# An antibody Fv against a Bacillales DUF2007 protein

The target is a DUF2007 domain-containing protein from Bacillales: MEKSFYYSVAWSEISYLKEALTAMEIPYVIEQDSDLLQLDAGHVALVFPDLPVRVYGGVHELFGSHGRRYPE

The starting Fv, its heavy (HC) and light (LC) chains each numbered sequentially: VH: QVQLVQSGAEVKKPGSSVKVSCKASGYTSTDYSFSWVRQAPGQGLEYLGIIMPVFGLRNYNEKFKGRVTITADKSTSTAYMELSSLRSEDTAVYYCAREEYDPNYGVNDKYVWGQGTMVTVSS VL: DVVMTQSPLSLPVTLGQPASISCRSSQSLLGIRGITYLYWFQQRPGQSPRRLIYKASNRDSGVPDRFSGSGSGTDFTLKISRVEAEDVGVYYCMQGLESIPTFGQGTKLEIK

A model of the two together, with the target as the first chain:
């Protein structure tokens, strides 16, 4: 899966976000302890591929903000 | 009905290591986490760390970061906590806890504790 | 780390009377989708902890309805409407939003 953008999220929110993303059938991976990504302490990254605009709109609404560009 | 059974009490010398096991049985194996919490005699609860095996995620309390390792064996439904370089201050009851997530039946989670494992560190 | 502050730390209560325990967090426990990551645990003498309340106000399975949780943001309350002898023990609040959960100091409930 190509990596396009990500969100930094608190560890405890993963289960609830996973439930929402699974219901929306949105692909993602989780990254922890990455030197490439500048994550806050106690956070992990939810990493997404390029998504169609309509699908990205759902992700944006779920997180309440825009994702950050995945480095490279 | 989920049950967590921990390994037996341990007496250790300072500077050694201890590995405590926590076996889960009688449960639906969906998304879950294992947590480790300790309680020194007469004291409150202190979080050591957590593992989410499905995601391969581990998170440790920085107080214990260099000394604690939490692992899981999916085939036996068993979690482990290893604490190294033991000191007398590590004398405590060590609890495992398991939180289950059931996306098929709503948002109600199950949360279960093991019976506790007494670890005594003395010369 | 999120600091959880309980009051009172010692709570003598007459059997059959109500009890109330306060918990305050050093920062908001409101997460994404409006979920509040505040939990209450009971530890009876000589026993493992038991979860009573999850997500601020939801009773766990098998918890009597005399227990209720309330609050939002940084201020939370556990109430016992009519204290029974089996309620003796220590009650802990816990935040579960940050990656390392933290507990309050505990409130020891005793029958007077």
């Amino acid at each position: 899966m190509e990596k396009s953008f990500y969100y930094s999220v608190a560890w405890s929110e993963i289960s609830y976000l996973k439930e929402a993303l699974t219901a929306m059938e949105i692909p993602y991976v989780i990254e922890q302890d990455s030197d490439l990504l500048q994550l806050d302490a106690g956070h992990v990254a939810l990493v997404f591929p390029d998504l169609p605009v309509r699908v990205y709109g759902g992700v944006h609404e779920l997180f309440g903000s825009h994702g950050r560009r995945y480095p490279e | 009905q989920v049950q967590l059974v921990q390994s037996g009490a341990e007496v250790k010398k300072p500077g050694s290591s201890v590995k405590v096991s926590c076996k889960a049985s009688g449960y639906t194996s969906t998304d879950y986490s294992f947590s480790w919490v300790r309680q020194a005699p007469g004291q409150g609860l202190e979080y050591l760390g957590i593992i989410m095996p499905v995601f391969g995620l581990r998170n440790y309390n920085e107080k214990f970061k260099g000394r604690v390792t939490i692992t899981a064996d999916k085939s036996t439904s068993t979690a482990y906590m290893e604490l190294s370089s033991l000191r007398s201050e590590d004398t405590a009851v060590y609890y495992c806890a398991r939180e289950e997530y059931d996306p098929n039946y709503g948002v109600n989670d199950k949360y279960v504790w093991g019976q506790g494992t007494m670890v005594t560190v003395s010369s | 780390d999120v600091v959880m502050t309980q009051s009172p730390l010692s709570l003598p209560v007459t059997l059959g009377q109500p009890a109330s325990i306060s918990c305050r967090s050093s920062q908001s426990l409101l997460g994404i989708r409006g979920i509040t990551y505040l939990y209450w645990f009971q530890q009876r003498p000589g026993q493992s902890p038991r979860r009573l309340i999850y997500k601020a106000s939801n009773r766990d399975s098998g918890v009597p309805d005399r227990f209720s949780g309330s609050g939002s943001g940084t201020d939370f309350t556990l109430k016992i409407s009519r204290v029974e002898a089996e309620d003796v023990g220590v009650y802990y609040c816990m935040q579960g939003l940050e990656s390392i959960p933290t507990f309050g100091q505990g409130t020891k409930l005793e029958i007077k």

All structures and effects on binding described here are computed predictions, not measurements.

## Design 1

In HC T30K + LC E98D + LC P101N, only LC E98 starts near the target, grazing its S12. With these edits in place, the binder is predicted to outbind the starting design by far, and it becomes the current lead.

LC D98 grazes target A41 and G42, while the other new residues make no steady contact. Elsewhere, HC D31 gains a hydrogen bond to target S15 and HC Y105 meets target Y16, though LC L97 loses its bond to target S12. The benefit seems indirect and cannot be assigned to one edit.

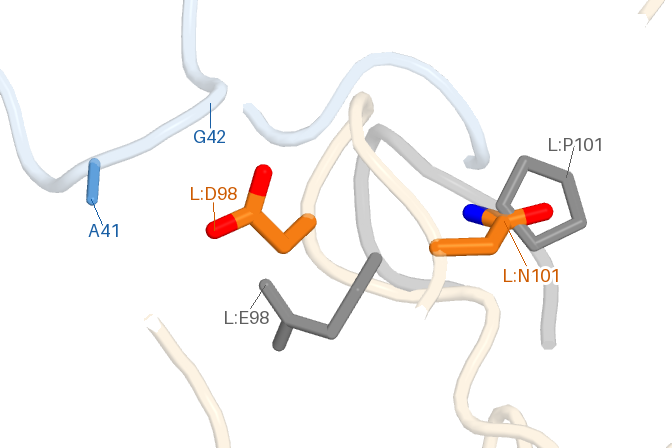
LC E98D + LC P101N with target A41 and G42, showing old side chains in gray, new ones in orange and target residues in blue. These views use one predicted model apiece and draw its polar contacts as dashes; the description keeps to bonds found in a majority of the models.

## Design 2

HC N59Q + HC Y101D + LC I32L changes residues resting against target W11, S15 and E13, respectively. Modeling suggests a large loss of affinity relative to the current lead. No reliable pose emerges, so contacts cannot explain the loss.

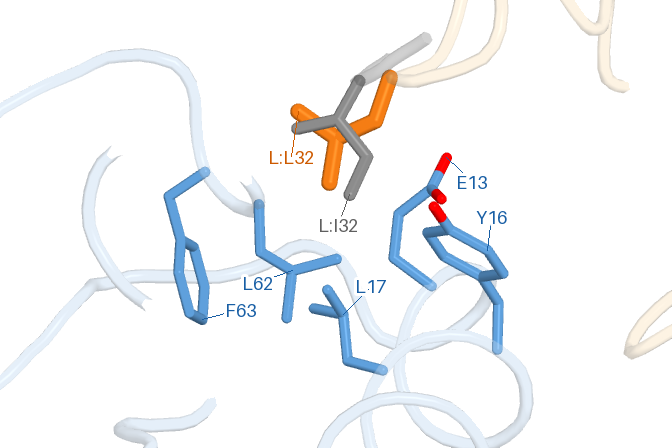
LC I32L with target E13, Y16, L17, L62 and F63.

## Design 3

In HC L57I + LC G31K + LC D98V, the leucine initially touches target W11, I30, Q32 and V44; the other two barely reach the target. This form is predicted to perform worse than the current lead.

LC K31 meets target E13, but HC I57 loses target I30 and V44, and LC G96 and S99 lose hydrogen bonds. Isoleucine's earlier branching may fit this largely hydrophobic patch less well.

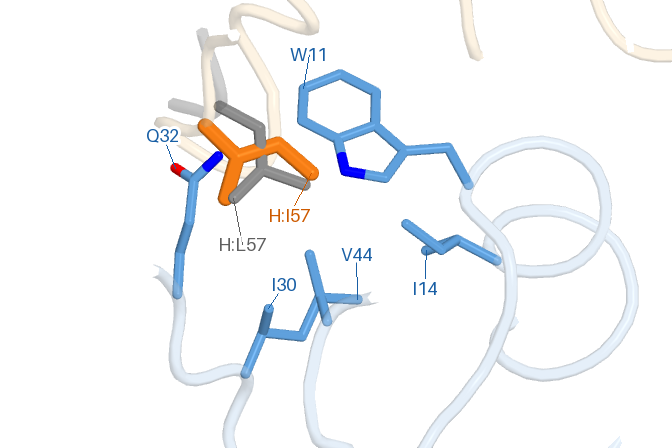
HC L57I with target W11, I14, I30, Q32 and V44.

## Design 4

HC L57W + HC N59L replaces two residues lying against target W11. In this binder, the pair sharply reduces predicted binding.

HC W57 retains only target W11, HC L59 shifts to target A41, and HC F55 loses target I14 and I30. The bulky indole probably disrupts the surrounding packing.

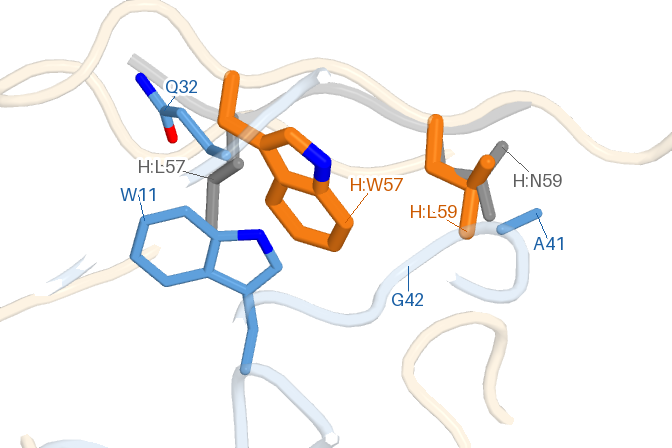
HC L57W + HC N59L with target W11, Q32, A41 and G42, the old binder laid onto the new pose.

## Design 5

HC R58N + LC L97P + LC D98G alters, respectively, a backbone partner of target Q32, a contact with A10 and a residue skimming A41 and G42. With these edits, the binder is expected to fall far short of the current lead.

The backbone bond survives, but both new LC residues touch the target only faintly. Adjacent proline and glycine may change the loop's shape and flexibility.

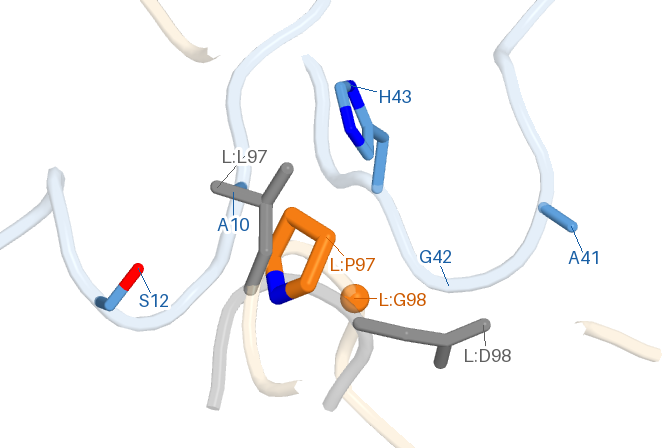
LC L97P + LC D98G with target A10, S12, A41, G42 and H43.

## Design 6

HC D31H + LC D98F replaces two aspartates: the first bonds to target S15 and forms a salt bridge with K18, while the second is peripheral. Modeling suggests that the binder loses much of its affinity.

HC H31 hydrogen-bonds to target E19, but the salt bridge is gone. LC F98 meets target H43, while LC S99 loses its hydrogen bonds to target G42. Either loss could outweigh the new contacts.

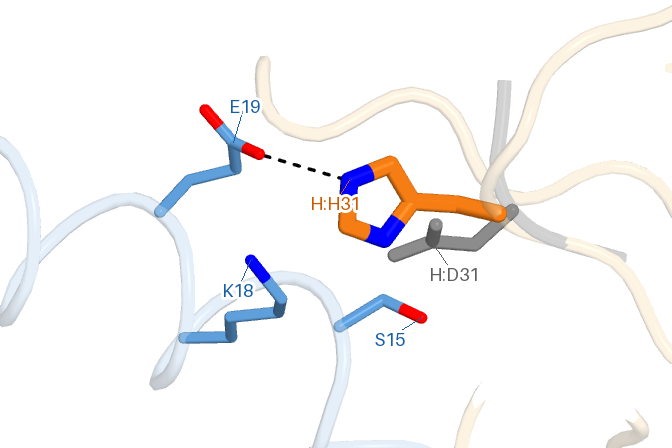
HC D31H with target S15, K18 and E19.

## Design 7

HC I50L + HC L57W changes two aliphatic contacts with target W11. This form is predicted to perform far worse than the current lead. Its pose is uncertain, though crowding by tryptophan would agree with design 4.

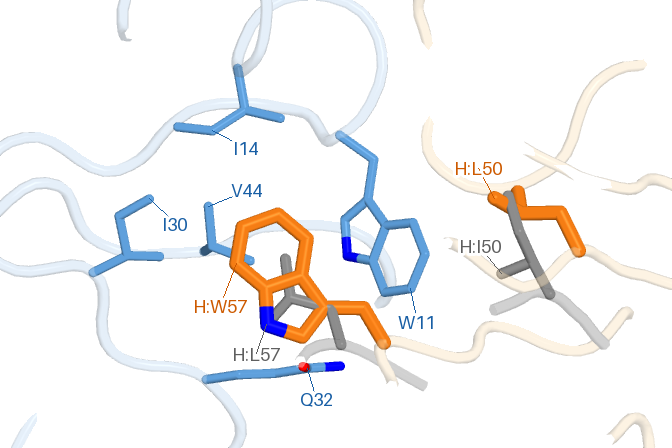
HC I50L + HC L57W with target W11, I14, I30, Q32 and V44.

## Design 8

In HC Y105N + LC I32H + LC D98M, the tyrosine initially touches target Y16, the isoleucine touches E13 and the aspartate skims A41 and G42. Together, the edits greatly reduce predicted binding.

LC H32 preserves the contacts with target E13, but HC N105 loses target Y16, and LC S99 again loses its bonds to target G42. Lost aromatic packing and a disturbed LC loop may both contribute.

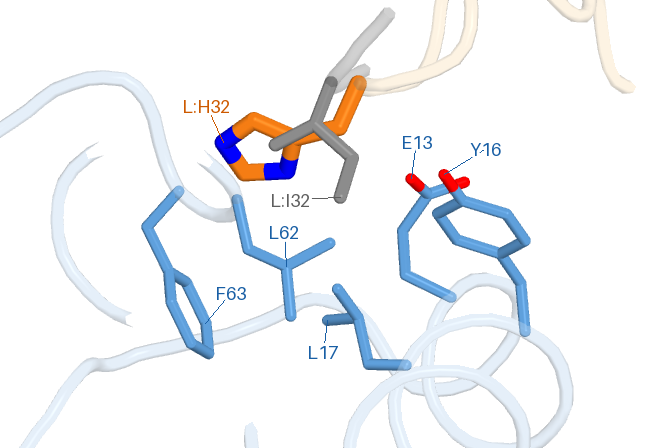
LC I32H with target E13, Y16, L17, L62 and F63.

## Design 9

HC N108H + LC R33L replaces an asparagine without steady contacts and an arginine that touches and hydrogen-bonds to target Y16. With both in place, the binder is predicted to far outbind the current lead, and takes its place.

LC L33 nestles against target E13, Y16 and L17, adding a backbone hydrogen bond to E13. HC Y101 and LC I35 also close on target Y16. Leucine plausibly suits the nonpolar parts of this helix better than a charged group does. HC H108 makes no lasting contact, but could contribute indirectly.

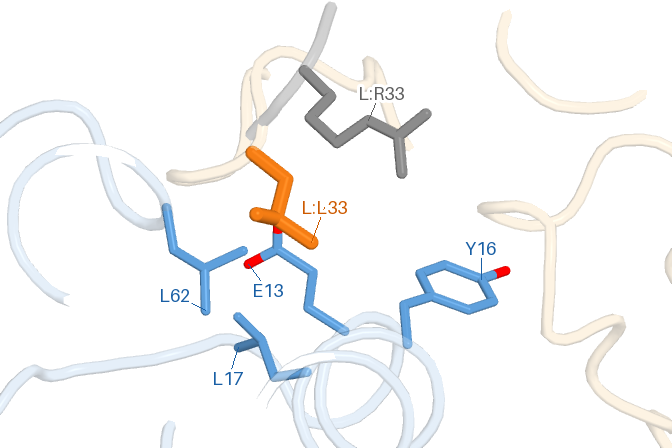
LC R33L with target E13, Y16, L17 and L62.

## Design 10

LC I32F + LC L33R + LC L97M restores the arginine and changes residues touching target F63 and H43. Modeling suggests a steep drop in affinity from the current lead.

LC R33 forms a salt bridge with target E13 but lacks leucine's backbone bond and contact with L17. LC F32 leaves target F63, and LC M97 leaves target H43. The charge pair apparently cannot repay the lost fit.

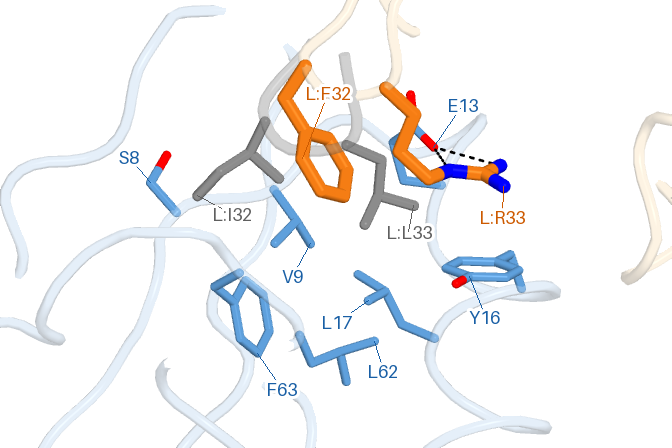
LC I32F + LC L33R with target E13, Y16, L17 and F63.

## Design 11

In HC G106R + LC G31N + LC L97D, the glycines initially brush target Y16 and E13, and the leucine rests against H43. This form is expected to perform worse than the current lead.

LC N31 and D97 hydrogen-bond to target E13 and H43, respectively, while HC R106 finds no steady partner and HC D109 loses its bond to target Y16. The new bonds may not cover the cost of removing water from polar groups.

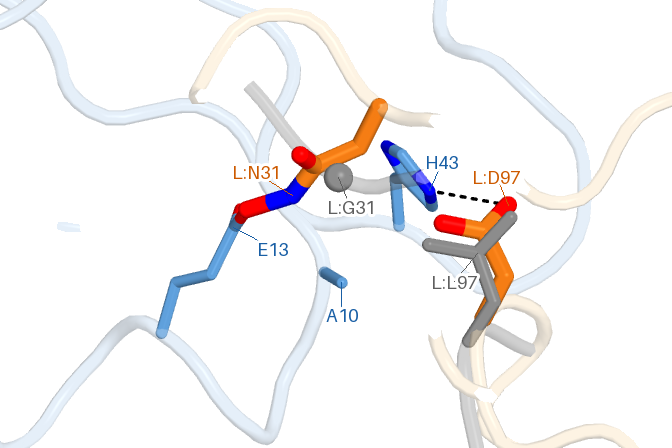
LC G31N + LC L97D with target A10, E13 and H43.

## Design 12

HC D109R + LC L97T replaces a hydrogen-bond partner of target Y16 and the leucine against target H43. In this binder, the pair severely weakens predicted binding. Without a dependable pose, the charge reversal is only a suspect.

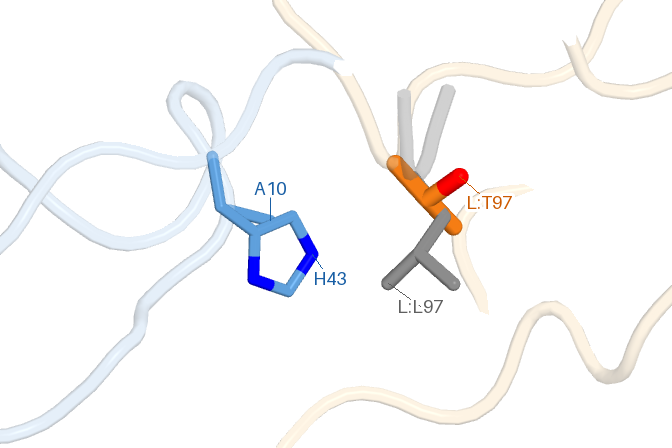
LC L97T with target A10 and H43.

## Design 13

In HC R58Y + HC D102R, the original arginine's backbone bonds to target Q32, and the aspartate grazes target Y16. With these edits, the binder is predicted to roughly match the current lead, which is retained.

HC Y58 keeps the backbone bond, which may explain the tolerance, and HC R102 has no steady contact. HC F55 loses target S15, while HC Y101 and D109 lose interactions with target Y16. Designs 10 and 11 share these losses, so their declines probably have other causes.

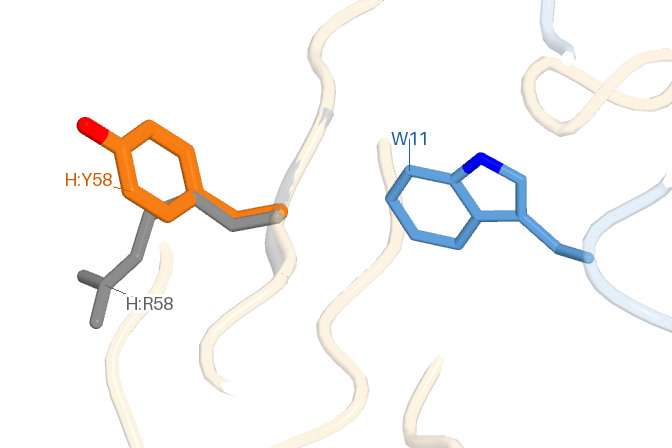
HC R58Y with target W11.

## Design 14

HC L57W + HC R58G changes the leucine against target W11, I30 and Q32, along with its backbone-bonded neighbor. Modeling suggests that affinity falls far below that of the current lead. No trustworthy pose results; excess bulk and a loosened loop are both plausible causes.

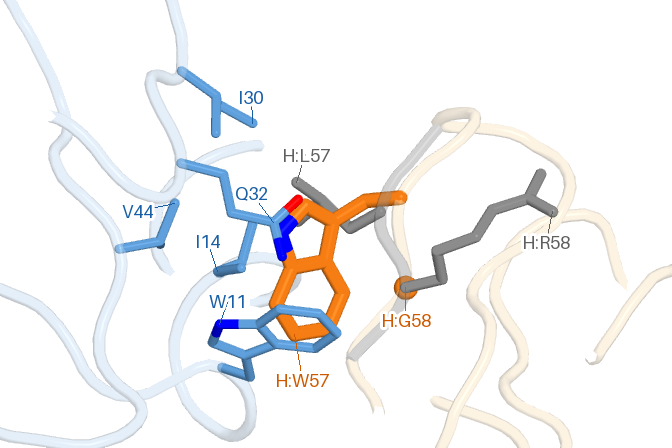
HC L57W + HC R58G with target W11, I30 and Q32, the variant laid onto the earlier design's pose.

## Design 15

In LC I32H + LC Y37K, both old residues hydrogen-bond to target E13, and the isoleucine also touches F63. This form is predicted to perform worse than the current lead.

LC H32 keeps its contacts and adds target S8 and V9. LC K37 loses target E13 despite their opposite charges, and LC K55 loses its bond to target Y16. Tyrosine's rigid ring may position a hydrogen bond better than flexible lysine can.

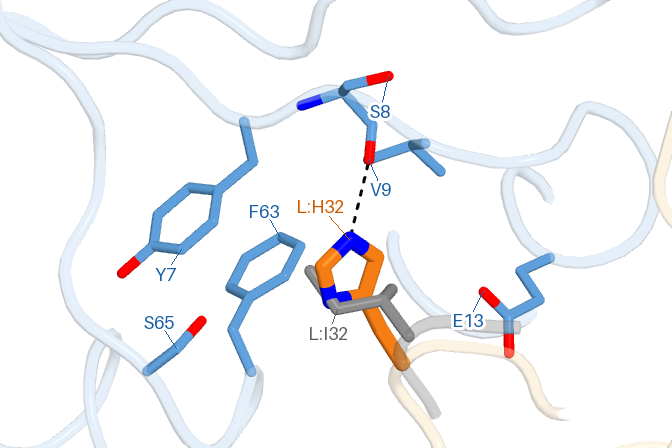
LC I32H with target S8, V9, E13 and F63.

## Design 16

HC R58V + LC I32N + LC L97T alters backbone partners of target Q32 and E13, and the contact with H43. Together, the edits strongly reduce predicted binding.

HC V58 keeps its bond, and LC N32 adds bonds to target S8 and E13. However, LC L33 and Y37 lose theirs to target E13, and LC T97 only skims the surface. Asparagine may compete with its neighbors for the glutamate.

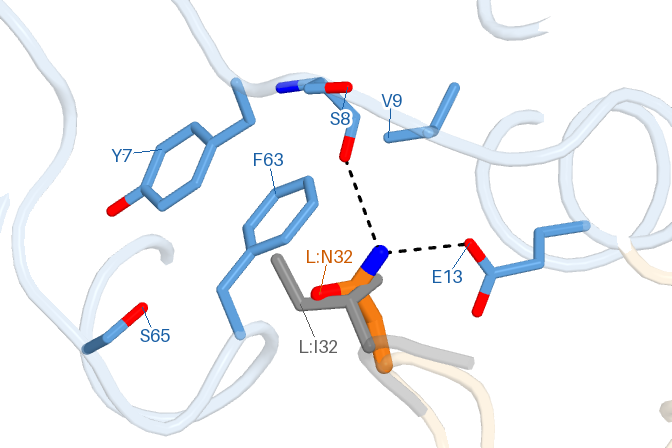
LC I32N with target S8, V9, E13 and F63.

## What the predictions favor

Design 9 is the best overall, predicted to bind far better than the start. It carries HC T30K + HC N108H + LC R33L + LC E98D + LC P101N.

Its sequence is: VH: QVQLVQSGAEVKKPGSSVKVSCKASGYTSKDYSFSWVRQAPGQGLEYLGIIMPVFGLRNYNEKFKGRVTITADKSTSTAYMELSSLRSEDTAVYYCAREEYDPNYGVHDKYVWGQGTMVTVSS VL: DVVMTQSPLSLPVTLGQPASISCRSSQSLLGILGITYLYWFQQRPGQSPRRLIYKASNRDSGVPDRFSGSGSGTDFTLKISRVEAEDVGVYYCMQGLDSINTFGQGTKLEIK

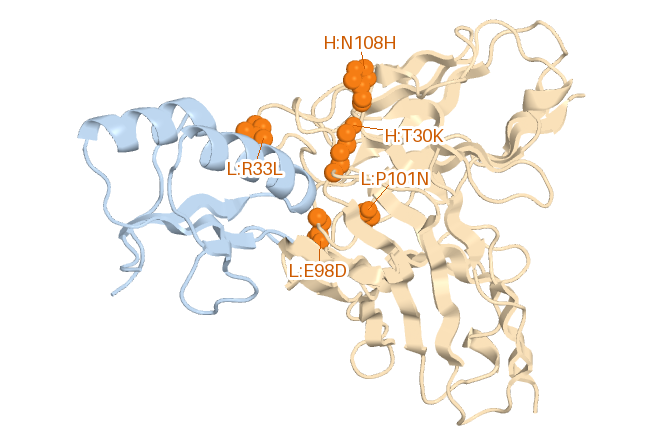
The final complex, with the target in pale blue, the binder in pale orange and side chains that differ from the start as orange spheres.

The predictions favor closely fitted hydrophobic side chains around target W11, I14 and I30, supplied by HC I50, M52, F55 and L57. Along target E13, Y16 and L17, they favor aliphatic LC I32 and L33, supported by the tyrosines LC Y37, HC Y101 and HC Y105.

Polar anchors complete the modeled interface: acidic HC D31 pairs with target K18, the HC 58 backbone bonds to target Q32, and LC G96 and S99 bond to target S12 and G42.

The patterns to avoid are tryptophan at HC 57, hydrophobic residues at LC 98, and replacement of LC I32 or L97. Each accompanies weaker predicted binding whenever tried, although always alongside other edits. New hydrogen bonds or salt bridges are not favored when they come at the expense of existing packing and anchors.